The site presented a mixed chemical problem: a binder had to cover small nonpolar patches on a helical surface while accommodating the acidic and basic side chains around them and the exposed backbone of an adjoining loop. The target was a transcriptional regulator with an XRE-family helix-turn-helix domain from Micrococcaceae, and the binder was a 114-residue nanobody. All structures and binding effects described here were computed, not measured.

Target sequence: MTAEQSDTTVPDSVTGTPGPRVRQLRTDRGMGLRELASLTGTTPSFISQFERGESGASIATLVRIAEALGINLADLFTQRSPAGRVTRLGRHPAIQSAGYRKILLTPPPLQAIEGYRLEFDEGEGTGDEPYTHGDAQEIVTVIDGAAEVTIGEEKHVLQPGDTAEYRTSTPHAIRNAGTGTAIVLVITSPPTVTTLDIGPQIVPGT

Starting nanobody: QVQLVESGGGLVQAGGSLRLSCAASGSISRYLYLGWYRQAPGKQRELVAAIIKSGVTYYADSVKGRFTLSRDNAKNTVYLQMNSLKPEDTAVYYCNVRRGSSYWGQGTQVTVSS

Predicted complex (target, then binder):
């Protein structure tokens, strides 16, 4: 039991509302109530009540639920809207290096797509050599500035609104081709890298 | 991308034993869920056995006491020891692991003759 800021108790499912999230993830994975209950040391009726927000669960039970679903415990609580999720500017996970920012638009848990906002200072890019990552469909679209996109042996300078599409198994690279900051969005499907594989993220404004 | 390769299937007489292996291309200690599923012709895929990172296991009622799931982290391999096999155990057996995404092997056929 932890102290509350404006409430003397934490309501079972309301504050974290992980129940509907658990039901979604369980059904997406083809798991029955019995299977999840067995892996968590609970009963099918408990799992059903928990999923409807009618009961809470201990931290140990929540850890086992997350493990059975193949996600981190924190991922049960990262989305508060039943229909979707909104991440406000400044709250995205990001990797910051000198002259280069990679902002994750699709925080875990990943689903069908992986999205990034890349911000390159003048003269900066993804690196000296083209690279590959898995074998997925990827698009790059320029939001501001100009970007040079390398696809295999071809180089293309893109202006705002221009889009490149390629397989991530083809060597590719992106760099700032103009003056000032270049901003691009990159969308990849299916995801080729998870947040866990990237390591700790800096989460602004937490 | 992780790759999973199942092996150890084959033809066996009722009452016999088989040991299925699932070799992973990466470290299995990273996964939060390791499981074996099976699918008989004309039937839905069903979960046979699973273990989560905290060590809790699941076995389907039809295989409890006969099947044992284990792992060898040094070899990045998950095993399913199947004893006292019955014709009803005939199916394609699939390895499944989860960490964010769910990954499947290609399956290995197990056929139990009476």
């Amino acid at each position: 039991m932890t102290a509350e800021q404006s409430d003397t108790t934490v309501p079972d499912s309301v504050t974290g509302t992980p129940g509907p999230r658990v039901r979604q993830l369980r059904t997406d994975r083809g798991m029955g109530l019995r299977e999840l209950a067995s892996l968590t040391g609970t009963t099918p009726s408990f799992i059903s009540q928990f999923e409807r927000g009618e009961s809470g669960a201990s931290i140990a039970t929540l850890v086992r639920i997350a493990e059975a679903l193949g996600i981190n415990l924190a991922d049960l609580f990262t989305q508060r809207s039943p229909a979707g999720r909104v991440t406000r500017l400044g709250r995205h996970p990001a990797i910051q290096s000198a002259g280069y920012r990679k902002i994750l638009l699709t925080p875990p848990p990943l689903q069908a797509i992986e999205g990034y906002r890349l911000e390159f200072d003048e003269g900066e890019g993804t690196g000296d050599e083209p690279y590959t990552h898995g074998d997925a469909q990827e698009i790059v679209t320029v939001i501001d500035g100009a970007a040079e996109v390398t696809i295999g042996e071809e180089k293309h300078v893109l202006q705002p609104g221009d889009t490149a599409e390629y397989r991530t198994s083809t060597p590719h690279a992106i760099r700032n081709a103009g003056t000032g900051t270049a901003i691009v969005l990159v969308i990849t499907s299916p995801p080729t890298v998870t947040t866990l594989d990237i390591g700790p993220q800096i989460v602004p404004g937490t | 991308q992780v790759q999973l390769v199942e092996s150890g299937g084959g033809l066996v007489q009722a009452g016999g034993s088989l040991r299925l292996s699932c070799a992973a291309s990466g470290s299995i200690s990273r996964y939060l869920y390791l499981g074996w599923y099976r699918q008989a012709p004309g039937k839905q895929r069903e979960l046979v056995a699973a273990i989560i990172k905290s060590g809790v296991t699941y076995y389907a009622d039809s295989v409890k006491g006969r099947f044992t799931l284990s792992r060898d982290n040094a070899k990045n391999t998950v095993y399913l020891q199947m004893n006292s096999l019955k014709p009803e155990d005939t199916a394609v057996y699939y390895c499944n692991v989860r960490r964010g995404s769910s990954y499947w092997g290609q399956g290995t056929q197990v056929t139990v003759s009476s």

Residues were numbered sequentially along each chain, without an antibody numbering scheme. In the starting model, nanobody CDR1 and CDR2 covered target L39 and the stretch from R64 to I71, while CDR3 met target R29 and G70. Each candidate was compared with the parent sequence, meaning the best design up to that point.

The first candidate carried L32V in CDR1, where the leucine had packed against target E67, G70 and I71. It came out far behind in the prediction. No reliable binding arrangement was found, possibly because the shorter valine could not reach across this patch.

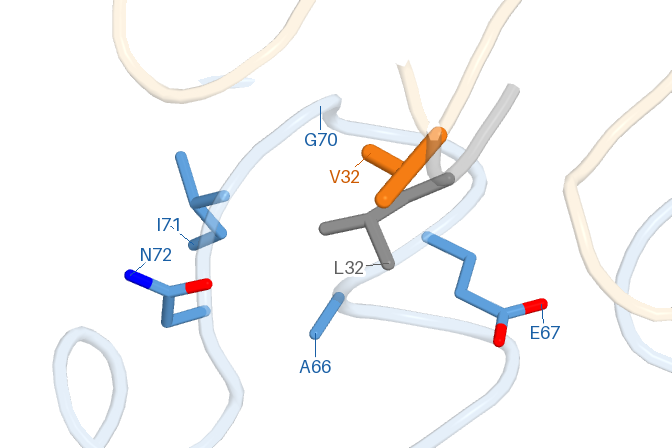
L32V is shown near target E67, G70 and I71, with the old side chain gray, the new one orange and target residues blue. These views use one predicted model apiece and draw its polar contacts as dashes; the text follows the consensus of the predictions, so the two can differ.

In CDR2, S54T replaced a serine that hydrogen-bonded to target E67 through both its backbone and its side chain. The prediction put this candidate behind, and its placement on the target was uncertain. Threonine retains the hydroxyl, but its extra methyl may have disturbed the bonding geometry.

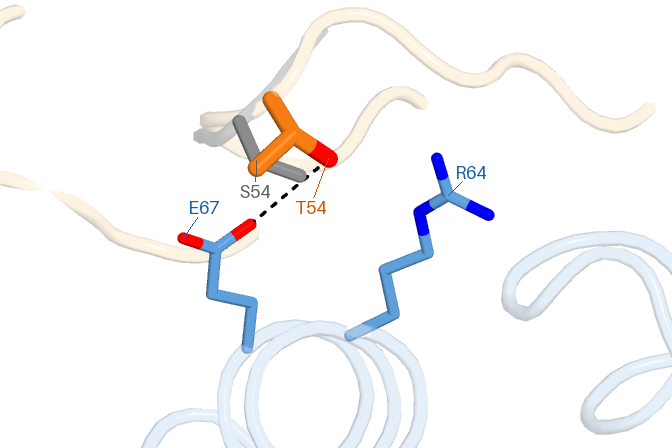
S54T is shown with target R64 and E67.

R30S/S101Q combined changes in CDR1 and CDR3. Nanobody R30 had formed a salt bridge with target D197, whereas S101 had no stable contact. The pair came out ahead in the prediction and became the parent sequence. S30 made no lasting contact, and Q101 only grazed target G70 and L110. Elsewhere, nanobody Y37 gained a hydrogen bond to the backbone of target R29, and nanobody V56 lost contact with target R64. The salt bridge appeared dispensable, but the gain could not be assigned to either change.

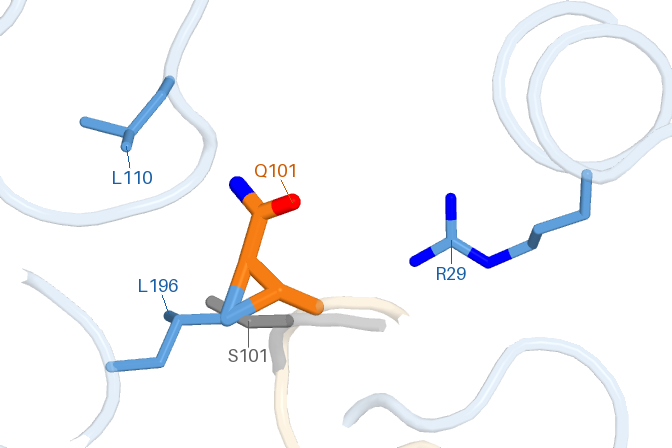
S101Q is shown near target R29, L110 and L196, with the old binder overlaid on the new pose.

V56G removed a CDR2 side chain that had rested on target L39. This candidate also came out ahead in the prediction and was carried forward. G56 only brushed L39, while neighboring T57 gained a backbone hydrogen bond to target S38. The Y37 hydrogen bond and the packing of nanobody A50 on L39 were lost. Glycine may have let the backbone settle closer to the target helix.

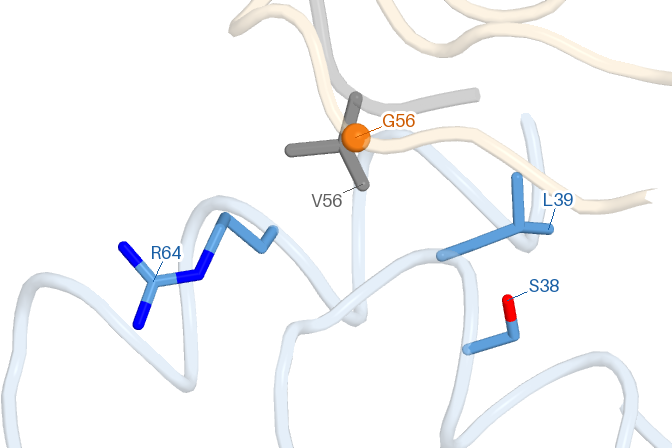
V56G is shown with target S38, L39 and R64.

A50P/Y103I altered a CDR2 alanine in marginal contact with target L39 and a CDR3 tyrosine with no stable contact. In the prediction it came out far behind. P50 packed on L39, but the binder shifted and its R98 lost contact with target G70. Proline, which lacks a backbone NH, may have strained the strand, although its effect was not separated from that of Y103I.

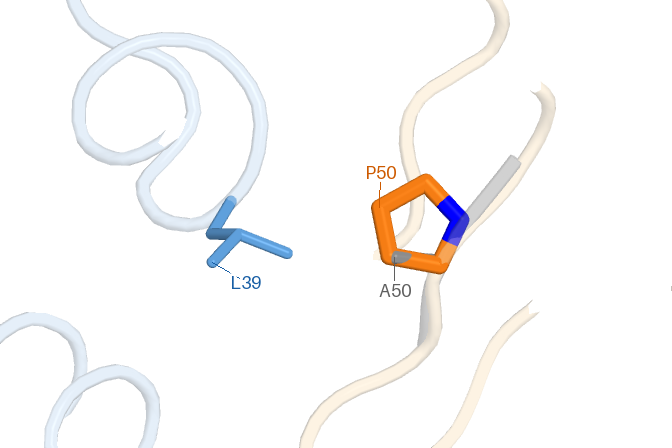
A50P is shown against target L39, with the old binder overlaid on the new pose.

Both changes in R98K/G100Y lay in CDR3. R98 had packed on target G70 close to the like-charged target R29, and G100 had formed a backbone-to-backbone hydrogen bond with G70. The candidate came out about level in the prediction and was not retained. In a shifted pose, K98 still touched G70 without the close approach to R29, and Y100 kept the hydrogen bond while packing on target I71 and N72. These apparent improvements brought no net benefit, for reasons the contacts did not reveal.

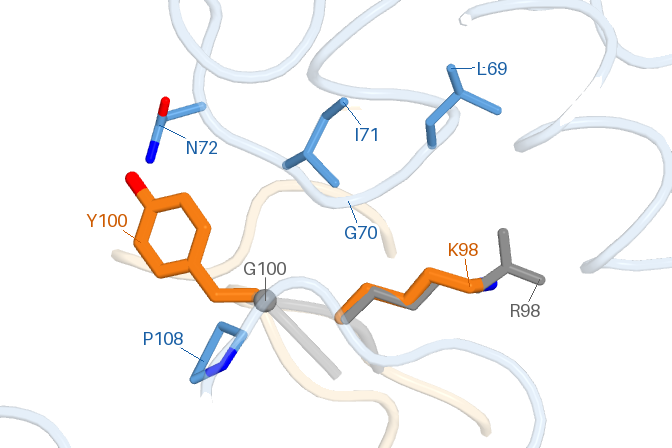
R98K/G100Y is shown with target G70, I71 and N72, with the old binder overlaid on the new pose.

L32Q/S54G replaced the leucine on target E67, G70 and I71 together with the serine bonded to E67. The prediction placed it far behind the parent sequence. The binder moved, and Q32 exchanged packing on I71 for a hydrogen bond to its backbone, while G54 kept only the backbone bond to E67. Lost nonpolar contact, the missing hydroxyl or both could have been responsible.

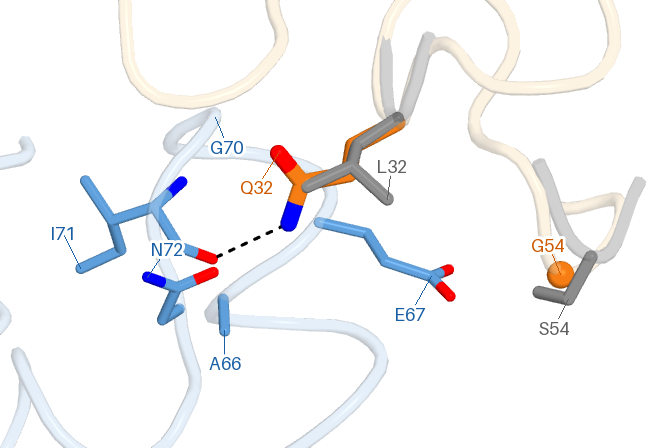
L32Q/S54G is shown with target E67, G70 and I71, with the old binder overlaid on the new pose.

Y103F removed the hydroxyl from a CDR3 tyrosine that lacked any persistent target contact. The prediction was essentially unchanged, and the parent sequence stayed. F103 likewise made no stable contact, suggesting that the hydroxyl contributed little.

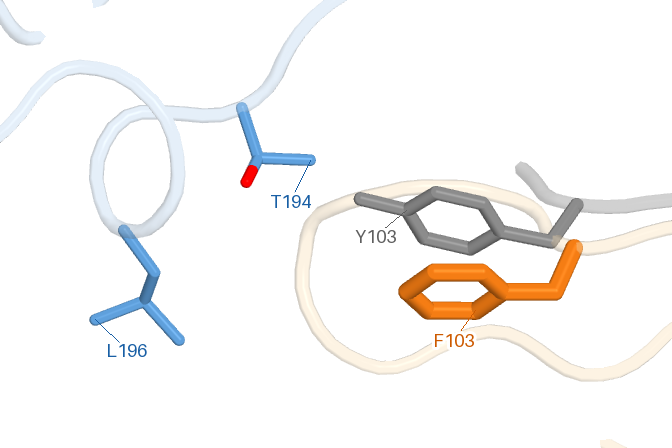
Y103F is shown with target T194 and L196.

The CDR1 change Y33T took away a ring that had packed on target L39 and A68. This candidate came out far behind in the prediction. T33 hydrogen-bonded to the backbone of target E67, and nanobody R99 gained contact with target L196. Neither apparently compensated for the loss of aromatic cover over the nonpolar patch.

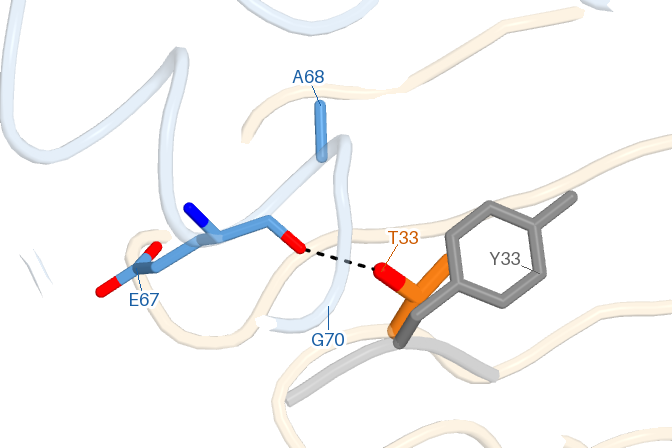
Y33T is shown with target E67, A68 and G70, with the old binder overlaid on the new pose.

With S54E, glutamate replaced the serine that made two hydrogen bonds to target E67. The result fell far behind in the prediction, with no dependable binding arrangement. The carboxylate could not replace the hydroxyl as a donor and probably repelled E67.

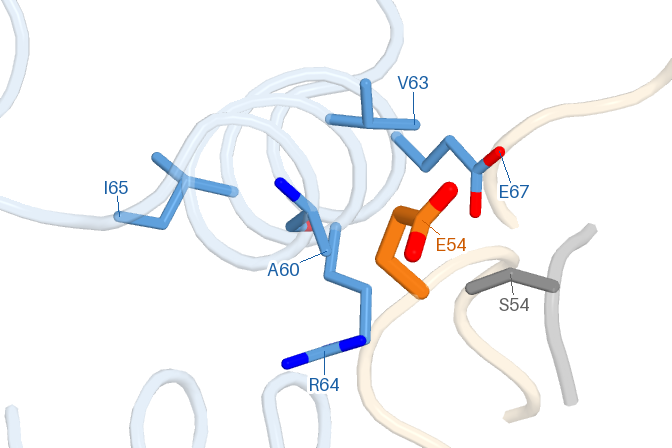
S54E is shown near target R64 and E67, with the variant overlaid on the earlier design's pose.

G100Q added a side chain to the CDR3 glycine whose backbone bonded to target G70. It came out roughly even in the prediction and was not adopted. Q100 preserved the bond, as Y100 had, consistent with an interaction that depended little on the side chain.

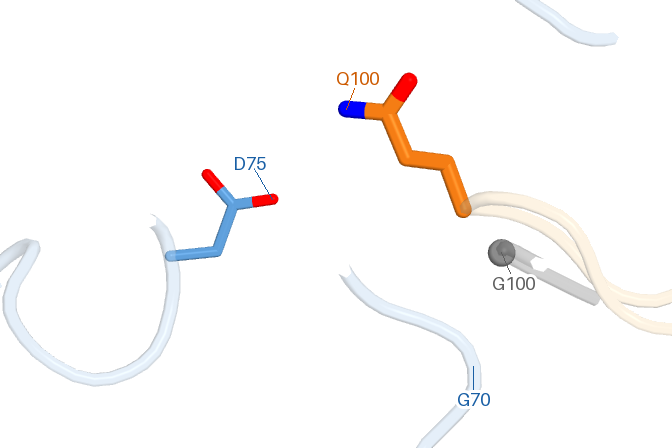
G100Q is shown with target G70 and D75.

L32F placed an aromatic ring where the CDR1 leucine had contacted target E67, G70 and I71. The candidate came out ahead in the prediction and became the parent sequence. F32 retained those contacts and extended to target N72. Together with the valine result, this suggested that the junction of helix and loop suited a large nonpolar side chain.

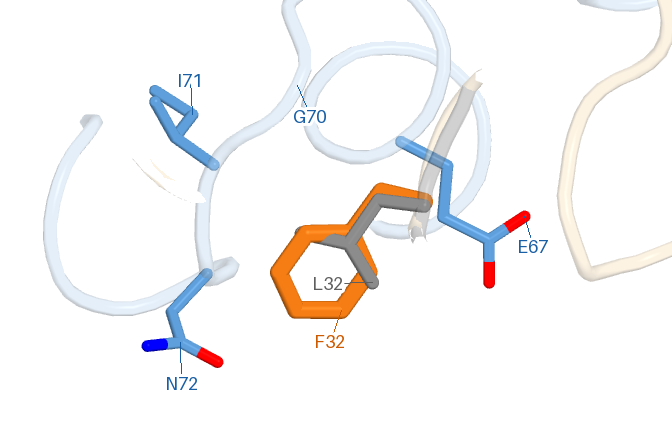
L32F is shown with target E67, G70, I71 and N72, with the old binder overlaid on the new pose.

Q101G removed a CDR3 side chain that, in this parent sequence, lightly touched target P108. The prediction left the two about level, so glutamine stayed. The binder shifted, G101 grazed target T192, and nanobody Y33 lost its packing on target L39. The glutamine side chain seemed to matter little in this background.

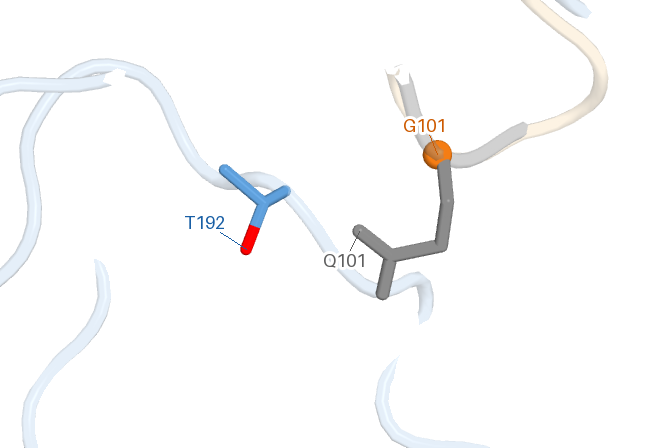
Q101G is shown near target T192, with the old binder overlaid on the new pose.

In CDR2, I52T changed an isoleucine that packed on target L39, R64, E67 and A68. It came out behind in the prediction. The pose moved, T52 no longer reached R64, and nanobody Y33 lost contact with L39. The smaller, more polar threonine probably filled the space between these target helices less well.

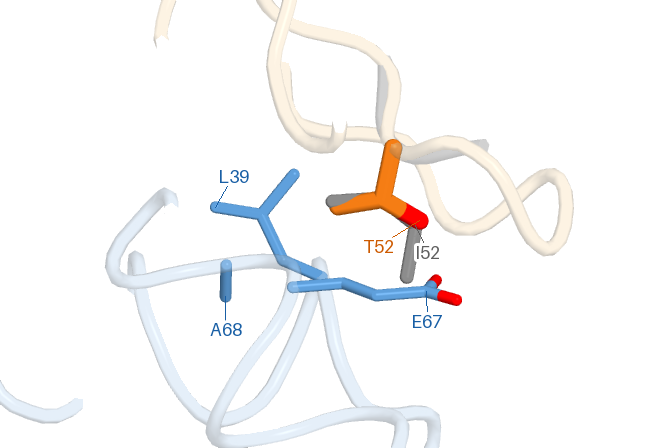
I52T is shown with target L39, E67 and A68, with the old binder overlaid on the new pose.

S54Q substituted a longer, neutral side chain for the serine bonded to target E67. The prediction placed this candidate behind. Q54 nevertheless kept both hydrogen bonds and packed on target V63, R64 and E67, while nanobody K53 gained a backbone bond to E67. These contacts did not explain the setback, though the binder shifted and may have accommodated the larger residue at a cost.

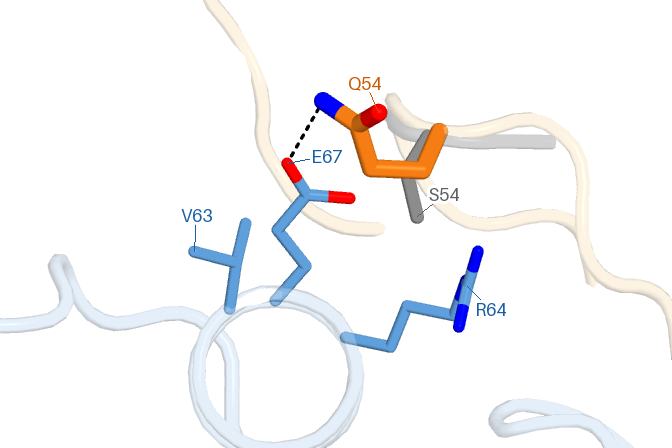
S54Q is shown with target V63, R64 and E67, with the old binder overlaid on the new pose.

A50G removed the methyl group of the CDR2 alanine that skimmed target L39. This candidate came out behind in the prediction. G50 remained in marginal contact with L39, and in a shifted pose nanobody R98 gained a hydrogen bond to the backbone of target A68. The contacts offered no clear cause; alanine may have steadied the strand without proline's constraints.

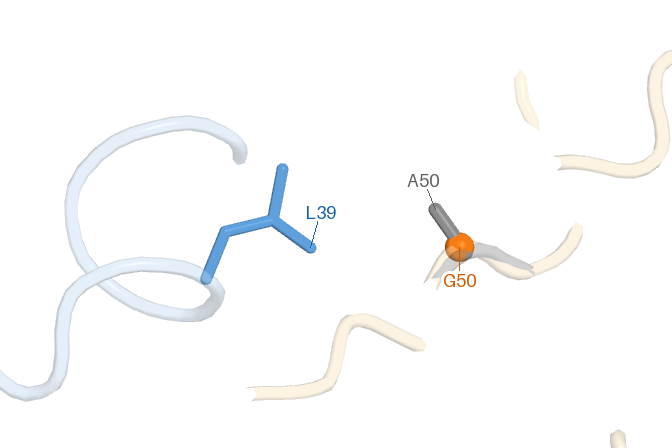
A50G is shown against target L39, with the old binder overlaid on the new pose.

The best design overall carried R30S/L32F/V56G/S101Q and came out far ahead of the starting nanobody in the prediction, with moderate confidence in its modelled interface.

Final sequence: QVQLVESGGGLVQAGGSLRLSCAASGSISSYFYLGWYRQAPGKQRELVAAIIKSGGTYYADSVKGRFTLSRDNAKNTVYLQMNSLKPEDTAVYYCNVRRGQSYWGQGTQVTVSS

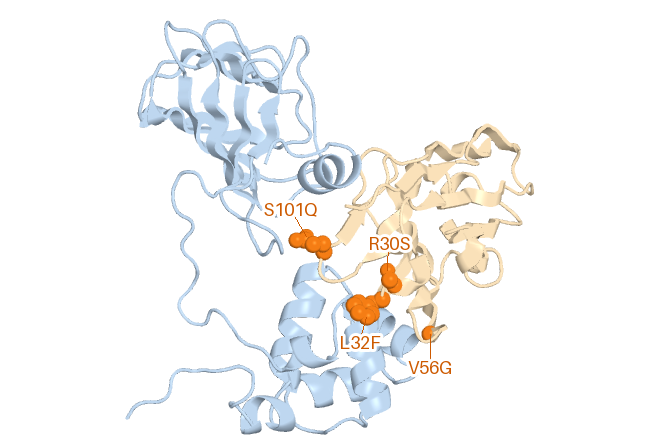
The final complex is shown with the target pale blue, the binder pale orange and the side chains that differ from the start as orange spheres.

For this target, the predictions favored a nonpolar core on the binder: phenylalanine at 32 against target E67 and G70 through N72, tyrosine at 33 over L39 and A68, and isoleucine at 52 between L39 and the R64–A68 helix. Beside that core, they favored a small hydrogen-bond donor, serine, at 54 for target E67, alanine at 50, and glycine at 56, which accompanied a backbone bond from binder T57 to target S38. Binder position 100 bonded to target G70 through its backbone and tolerated varied side chains. Binder L47, K53 and Y58 added packing, and D61 formed a salt bridge with target R34, but none was varied. The predictions disfavored smaller or more polar residues in the core and larger residues at 54, especially an acidic one, even when such changes added hydrogen bonds or contacts.